Nanobody variants against a BolA family transcriptional regulator

The target is a BolA family transcriptional regulator from Robiginitomaculaceae.

Target sequence: MGHIASLIKEKLEANFSPSHLEIIDQSHQHAHHAGAKAHAEQHGHAPGSGESHFHVIIVSEKFKGQGLLARHRAVMDVLADVMDGHVHALSLDAKAP

Starting nanobody, numbered sequentially rather than by an antibody scheme: EVQLLESGGGEVQPGGSLRLSCAASGFSVSTYRMSWYRQAPGKQREWVSTIDPRGDLWYAESVKGRFTISRDNAKNTLYLQMSSLRAEDTAVYYCATLEFRLIGGHLYAYKYWGQGTLVTVKP

Backbone model:
């Protein structure tokens, strides 16, 4: 698990006590995304850098009673500093049990 | 389609002030997390400041007390008011947004950038 993935894990475990957590580095799967190559070159990211794209699946009882937008915003608030850094893109499933 | 266009850069004396603008199109500046970044010659791009949809503000330690981020929803524009400028503030300044969409219960978040505007603080 890379350094950024470990940071994401630590933050999500501390804030949501999830019953299930998956953190998947998808940087190579998104190399062909429209604009991904141009975006990396345009915005100063090294070509082929790992840990720029993630898929996160999180299940937590803390999401009970929250609408889909609210629970996803709560997760993104916790990960805000990660998204201000190297991570370019994140896809997220935030579910209640 | 998301577009961001920075302006307001230029040359300024130490201690001076500038206000940078970032005109947004294809989305509302009140909807997404909006940020300023900068890149000095020969250095990596660094985060400067962020405003989120709720209006909460964050600043890098190097700019606290000197820079103020704000937005004007009617003009769909993000601002960076810079004061007490120093030589180390010389950089190309970029506006960025973290766009996200909720599709089928799944969130997709992507970071988009403008072209940048140059700020030069004279020695």
């Amino acid at each position: 698990m890379g350094h950024i993935a470990s940071l994401i894990k630590e933050k999500l475990e501390a804030n949501f006590s999830p019953s299930h957590l998956e953190i998947i580095d998808q940087s190579h799967q998104h190399a062909h995304h429209a604009g991904a190559k141009a975006h990396a070159e345009q915005h100063g990211h090294a070509p082929g850098s790992g840990e720029s794209h993630f898929h996160v699946i999180i299940v937590s009882e803390k999401f009970k009673g929250q609408g889909l937008l609210a629970r996803h915003r709560a997760v993104m608030d916790v990960l805000a500093d990660v998204m201000d850094g190297h991570v370019h893109a994140l896809s997220l499933d935030a579910k209640a049990p | 389609e998301v577009q961001l266009l920075e302006s307001g850069g230029g040359e300024v004396q130490p201690g001076g002030s500038l206000r940078l603008s970032c005109a947004a199109s294809g989305f509302s500046v009140s909807t997404y997390r909006m940020s300023w970044y900068r890149q000095a010659p020969g250095k990596q791009r660094e985060w400067v400041s962020t405003i989120d949809p709720r209006g909460d503000l964050w600043y890098a330690e190097s700019v606290k007390g000197r820079f103020t981020i704000s937005r004007d929803n009617a003009k769909n524009t993000l601002y960076l008011q810079m004061s007490s400028l120093r030589a180390e503030d010389t950089a190309v300044y970029y506006c960025a947004t973290l766009e996200f969409r909720l599709i089928g219960g799944h969130l997709y978040a992507y970071k988009y950038w403008g072209q940048g505007t140059l700020v030069t603080v004279k020695p």

All structures and binding outcomes here are computed predictions, with no measurements behind them.

Does R33K in the binder's CDR1 improve, impair or maintain predicted binding, with the starting design as the reference? It likely impairs it greatly. Binder R33 rests against target A80, in a helix, and forms a salt bridge with target D84, in a loop. With lysine, no reliable bound structure emerges. The positive charge survives the mutation, so arginine's longer reach and flat, hydrogen-bonding tip may be what matters. The reference is unchanged.

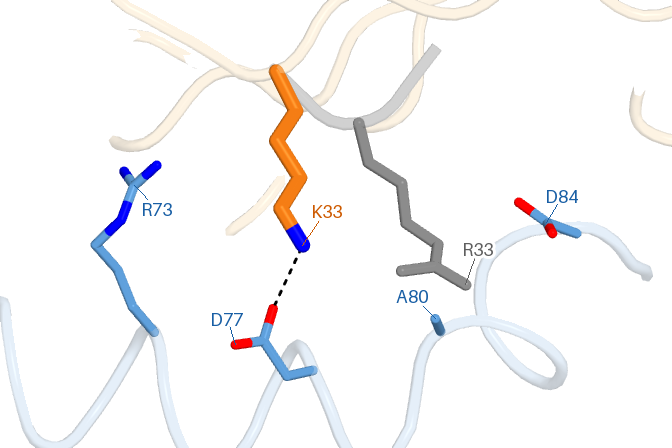
R33K is shown near target R73, D77, A80 and D84, with the old side chain gray, the new one orange and target residues blue. In every panel, a dashed line is a polar contact in that particular model; the text follows the consensus of the predictions, so the two can differ.

Is R33I+H106L predicted to strengthen or weaken binding? It is predicted to weaken it sharply. Isoleucine cannot replace binder R33's salt bridge to target D84, and leucine cannot make the side-chain hydrogen bond from H106, in CDR3, to target D93. The variant's placement is uncertain, and this trial cannot divide the loss between the mutations. Neither is kept.

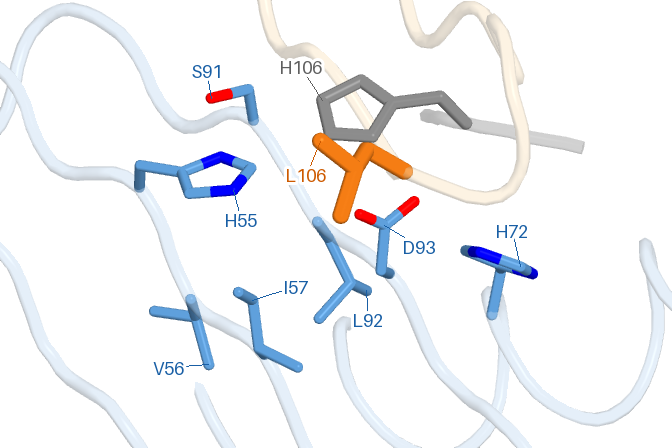
H106L is laid onto the earlier design's pose, near target H72, S91, L92 and D93.

What is the predicted effect of L107W on binding? Strongly negative. Binder L107, in CDR3, nestles against target helix residues H72 and M76 and strand residue L92, and its backbone hydrogen-bonds to that of L92. Tryptophan is also hydrophobic but probably too bulky for this space, though there is no dependable structure of the variant to confirm a clash. L107 stays.

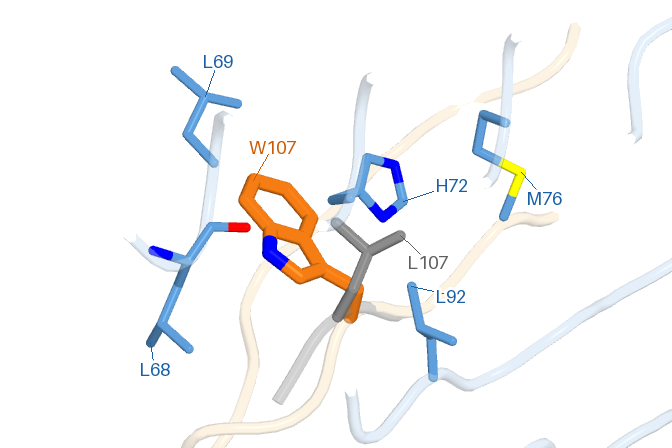
L107W is shown with target L68, L69, H72, M76 and L92.

Should H106L alone be expected to bind worse than the reference? Yes, it is predicted to bind far worse. Binder H106 both touches and hydrogen-bonds to target D93, whereas the leucine variant cannot be placed with confidence. This mutation is thus damaging even without R33I. Leucine's shape may suit the position poorly, but the contacts do not settle the cause. The reference stands.

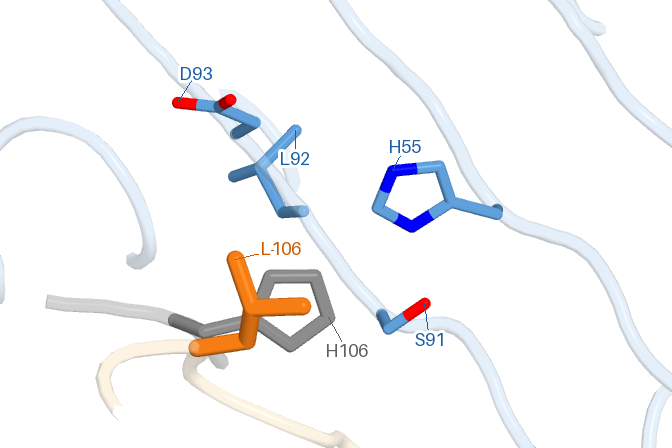
H106L is shown with target H55, S91, L92 and D93.

Is G105A+Y108D likely to improve, impair or maintain binding? It is predicted to impair it severely, leaving the binding arrangement unresolved. In the reference, the backbone of binder G105 hydrogen-bonds to target H72, and binder Y108 lies against target S91. Alanine may restrict a CDR3 turn that glycine allows, while aspartate replaces a broad ring with a small charged group. Either could be responsible, and both are dropped.

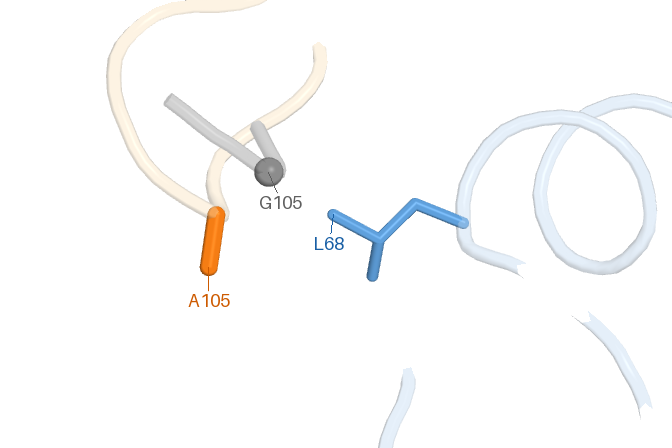
G105A is shown beside target L68.

Is L107D+Y110D predicted to strengthen or weaken binding? It is predicted to weaken it greatly. Binder L107 contacts target H72, M76 and L92, and binder Y110 covers target A89. Burying carboxylates on these largely nonpolar surfaces would be costly, which may explain why the variant has no convincing fit. The separate effects are unknown, and neither mutation is retained.

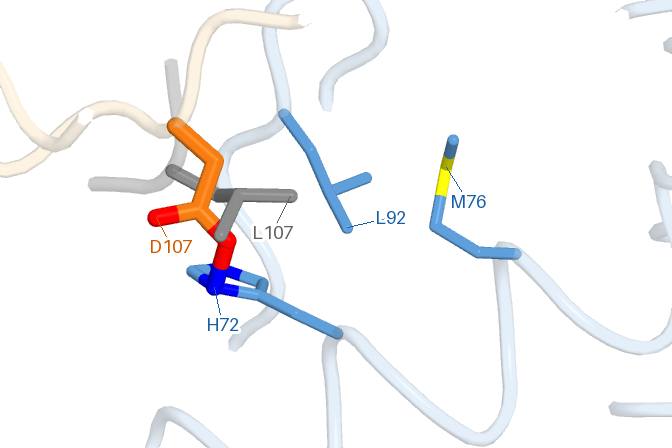
L107D is shown with target H72, M76 and L92.

What effect is Y108W+Y110G expected to have on binding? A large negative one. The two binder tyrosines lie over target S91 and A89, respectively, on the same strand. Tryptophan enlarges the first ring, while glycine removes the second and loosens the backbone. Crowding, lost packing or both are plausible, but the variant's structure is too uncertain to tell. The starting design remains the reference.

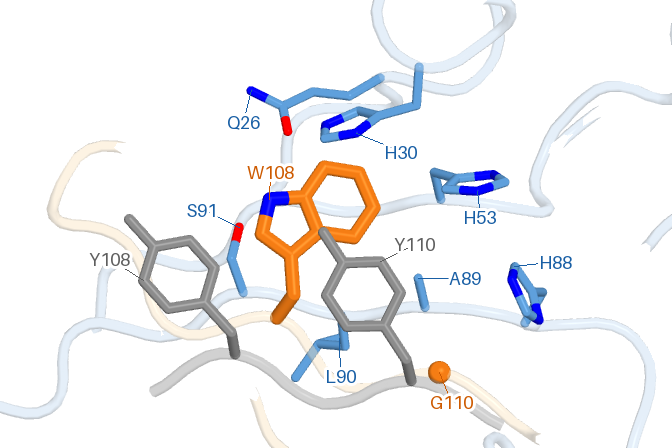
Y108W+Y110G is laid onto the earlier design's pose, near target H88, A89, L90 and S91.

Should D56R be expected to bind worse than the reference? No, it is predicted to bind better. Binder D56, in CDR2, has no consistent contact with the target, and R56 only grazes target D77. So light a touch suggests that the benefit is electrostatic: a negative charge becomes a positive one near the acidic target residues D77, D81 and D84. The D56R variant becomes the reference.

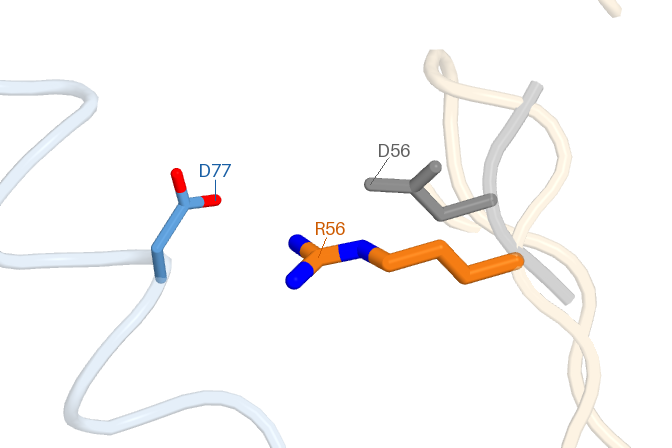
D56R is shown beside target D77.

Does Y112D improve, impair or maintain predicted binding? It likely impairs it greatly. Binder Y112, in CDR3, has no stable target contact in this reference, so lost contacts do not explain why the variant lacks a clear binding mode. The ring may support the loop's shape, or an added negative charge may be unwelcome. Y112 stays.

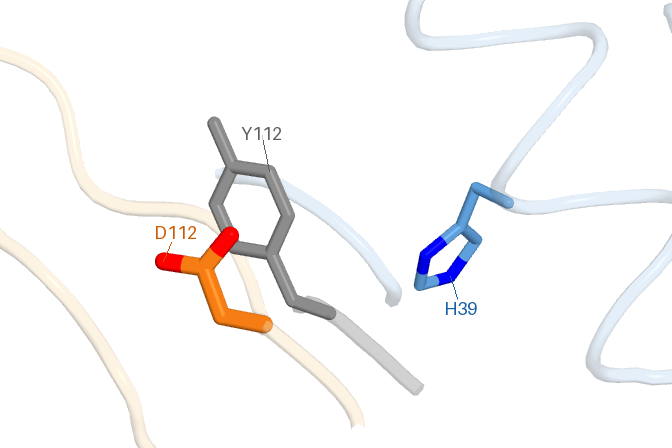
Y112D is shown beside target H39.

Is W58R+H106I predicted to strengthen or weaken binding? It is predicted to strengthen it greatly. Binder W58, in CDR2, makes no lasting target contact, but R58 lies against target D81 and forms salt bridges with both D81 and D84. Binder H106 packs against target D93 in this reference, without its earlier hydrogen bond, and I106 keeps that packing. The salt bridges are the most visible gain, although isoleucine, which unlike leucine branches next to the backbone, may also favor an extended shape alongside the target strand. Neither mutation is tested alone, and both enter the reference.

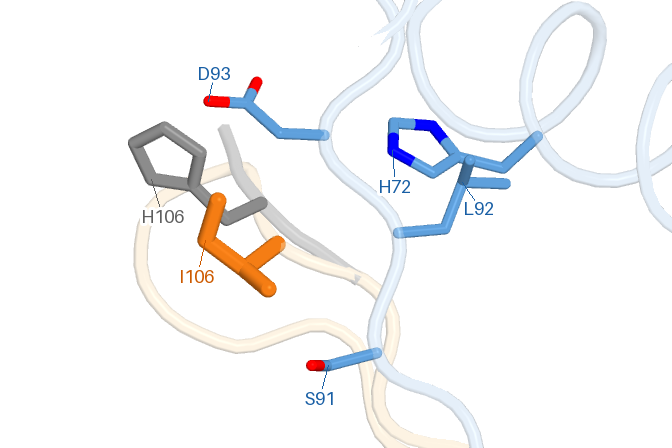
H106I is shown with target H72, S91, L92 and D93.

What is the predicted effect of S35K+Y112N on binding? Negative. Binder S35, in CDR1, only brushes target D84, while K35 forms a salt bridge with it and a hydrogen bond to the backbone of target M83. However, binder Y112 now leans on target H39, and N112 gives up that contact. Packing also disappears between binder T50 and target D84, and between binder L107 and target L92. These losses seem to outweigh the new bonds, and the pair is set aside.

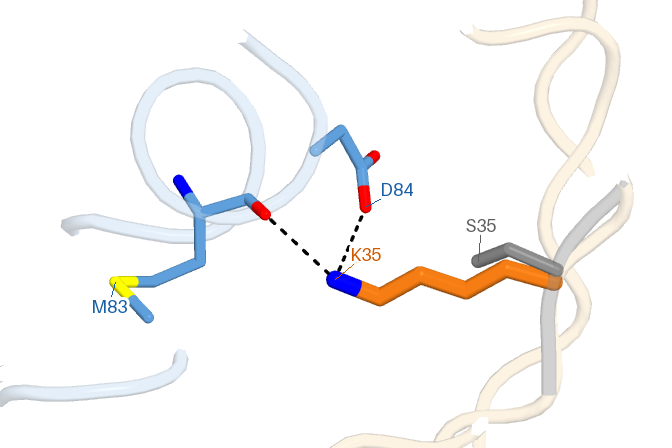
S35K is shown with target M83 and D84.

Should Y110P be expected to bind worse than the reference? Yes, predicted binding is far worse. Here binder Y110 hydrogen-bonds to target H39 and H88 and packs against both, as well as A89. Proline makes only glancing contact with target H88 and A89. Binder R58 gains packing against target D84 as binder Y37 loses it, but binder G105 also loses its hydrogen bond to target H72, and binder L107 its packing against target L92. Proline's constrained backbone probably distorts CDR3 beyond the mutated position. Y110 stays.

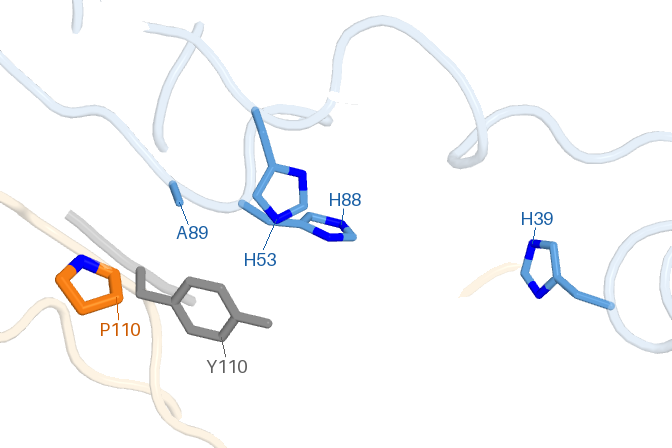
Y110P is shown with target H39, H53, H88 and A89.

Is L98Y+Y110R likely to improve, impair or maintain binding? It is predicted to impair it. Binder Y98, in CDR3, keeps leucine's contact with target M83 and adds a hydrogen bond to its backbone. Binder R110 retains only packing against target H88, giving up tyrosine's hydrogen bonds and its contacts with target H39 and A89. Binder T50 and L102 lose their packing against target D84 and L68, respectively, and the bond from binder G105 to target H72 goes too. Removing the ring at 110 is a plausible cause, but L98Y may contribute. Neither is kept.

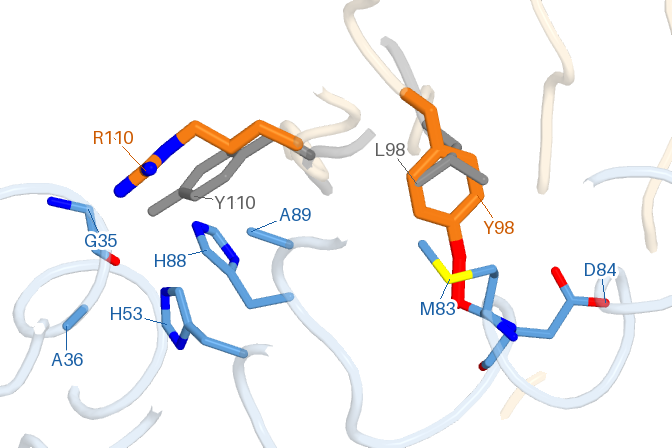
L98Y+Y110R is shown with target residues including M83, D84, H88 and A89.

Is E99D predicted to strengthen or weaken binding? Neither; predicted binding stays about the same. This CDR3 position keeps its charge and has no persistent target contact with either side chain. Elsewhere, binder Y37 shifts its packing and hydrogen bond from target D84 to G85, and binder R54 loses its salt bridge with target D77, apparently at little net cost. The reference keeps E99.

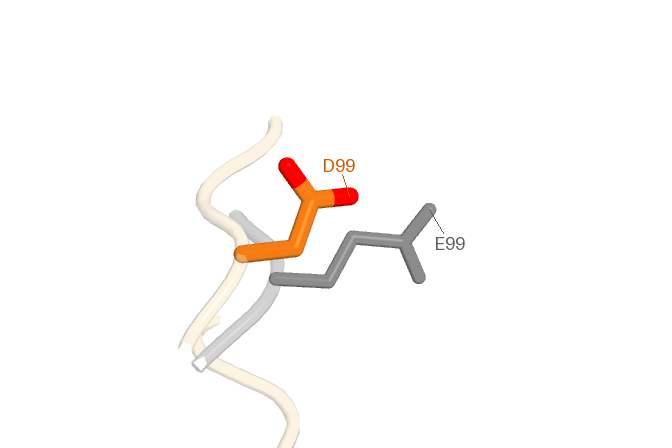
E99D is shown with no target residue close enough to be drawn.

What is the expected effect of F100Y on binding? Neutral. Binder F100, in CDR3, sits against target M76, and tyrosine does the same. The added hydroxyl finds no bonding partner on the target, which fits the lack of change. F100Y is not carried forward.

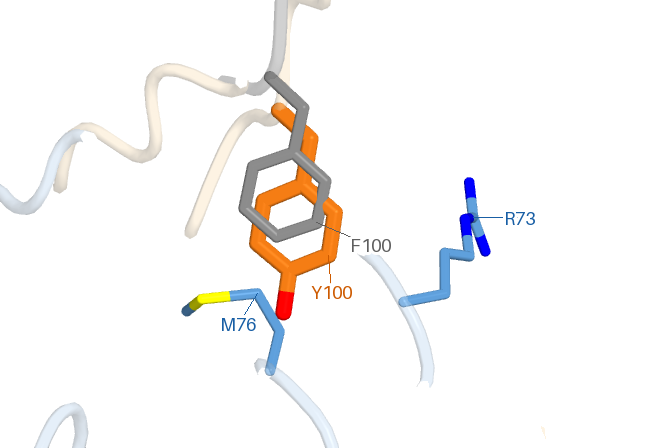
F100Y is shown with target R73 and M76.

Should Y32H+F100L be expected to bind worse than the reference? No, it is predicted to bind better. Binder position 32, in CDR1, has no regular target contact before or after, and L100 touches target M76 more lightly than F100 does. Binder Y37 moves its packing and hydrogen bond from target D84 to G85, but that shift also accompanies the neutral E99D. The contacts therefore leave the gain unexplained, and neither mutation can take sole credit. Both are kept.

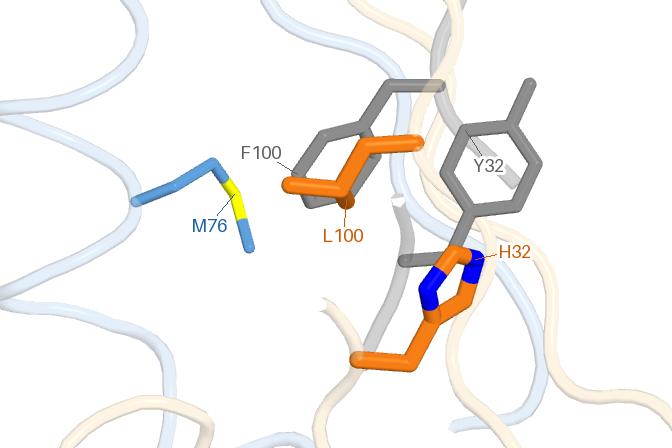
Y32H+F100L is shown with target M76.

The best design overall carries Y32H+D56R+W58R+F100L+H106I. It is predicted to bind far better than the starting design, and its interface is modelled with confidence.

Final sequence: EVQLLESGGGEVQPGGSLRLSCAASGFSVSTHRMSWYRQAPGKQREWVSTIDPRGRLRYAESVKGRFTISRDNAKNTLYLQMSSLRAEDTAVYYCATLELRLIGGILYAYKYWGQGTLVTVKP

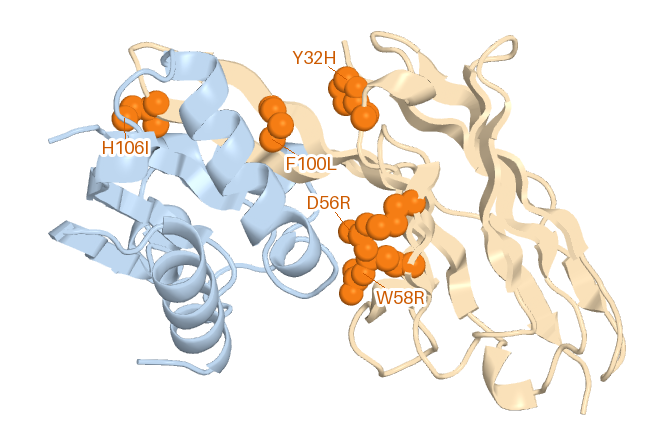
The whole final complex is shown with the target pale blue, the binder pale orange and the side chains that differ from the start as orange spheres.

Against this target, the predictions favor arginines facing the acidic patch. In the final design, binder R33 and R58 form salt bridges with target D81 and D84, and binder R56 with D81. Binder Y37, W47 and T50 add contacts around target M83 to G85. Positive charge alone does not seem sufficient, since lysine fares poorly at binder position 33, and also at 35 when paired with Y112N.

They also favor a CDR3 that runs alongside the target strand, with the backbones of binder L107, A109 and K111 bonded to those of target L92, L90 and H88. Binder K111 further bonds to the target backbone at M83, G85 and V87. The preferred binder residues around this pairing are leucines at 98, 102 and 107 against the target helices, glycine at 105, isoleucine at 106 (seen only together with R58), and tyrosines at 108, 110 and 112. The changes to avoid are leucine at 106, tryptophan at 107, proline at 110 and aspartate at 112. On the less direct evidence of paired mutations, the predictions also disfavor aspartate at 107 or 108 and other replacements that remove the ring at 110.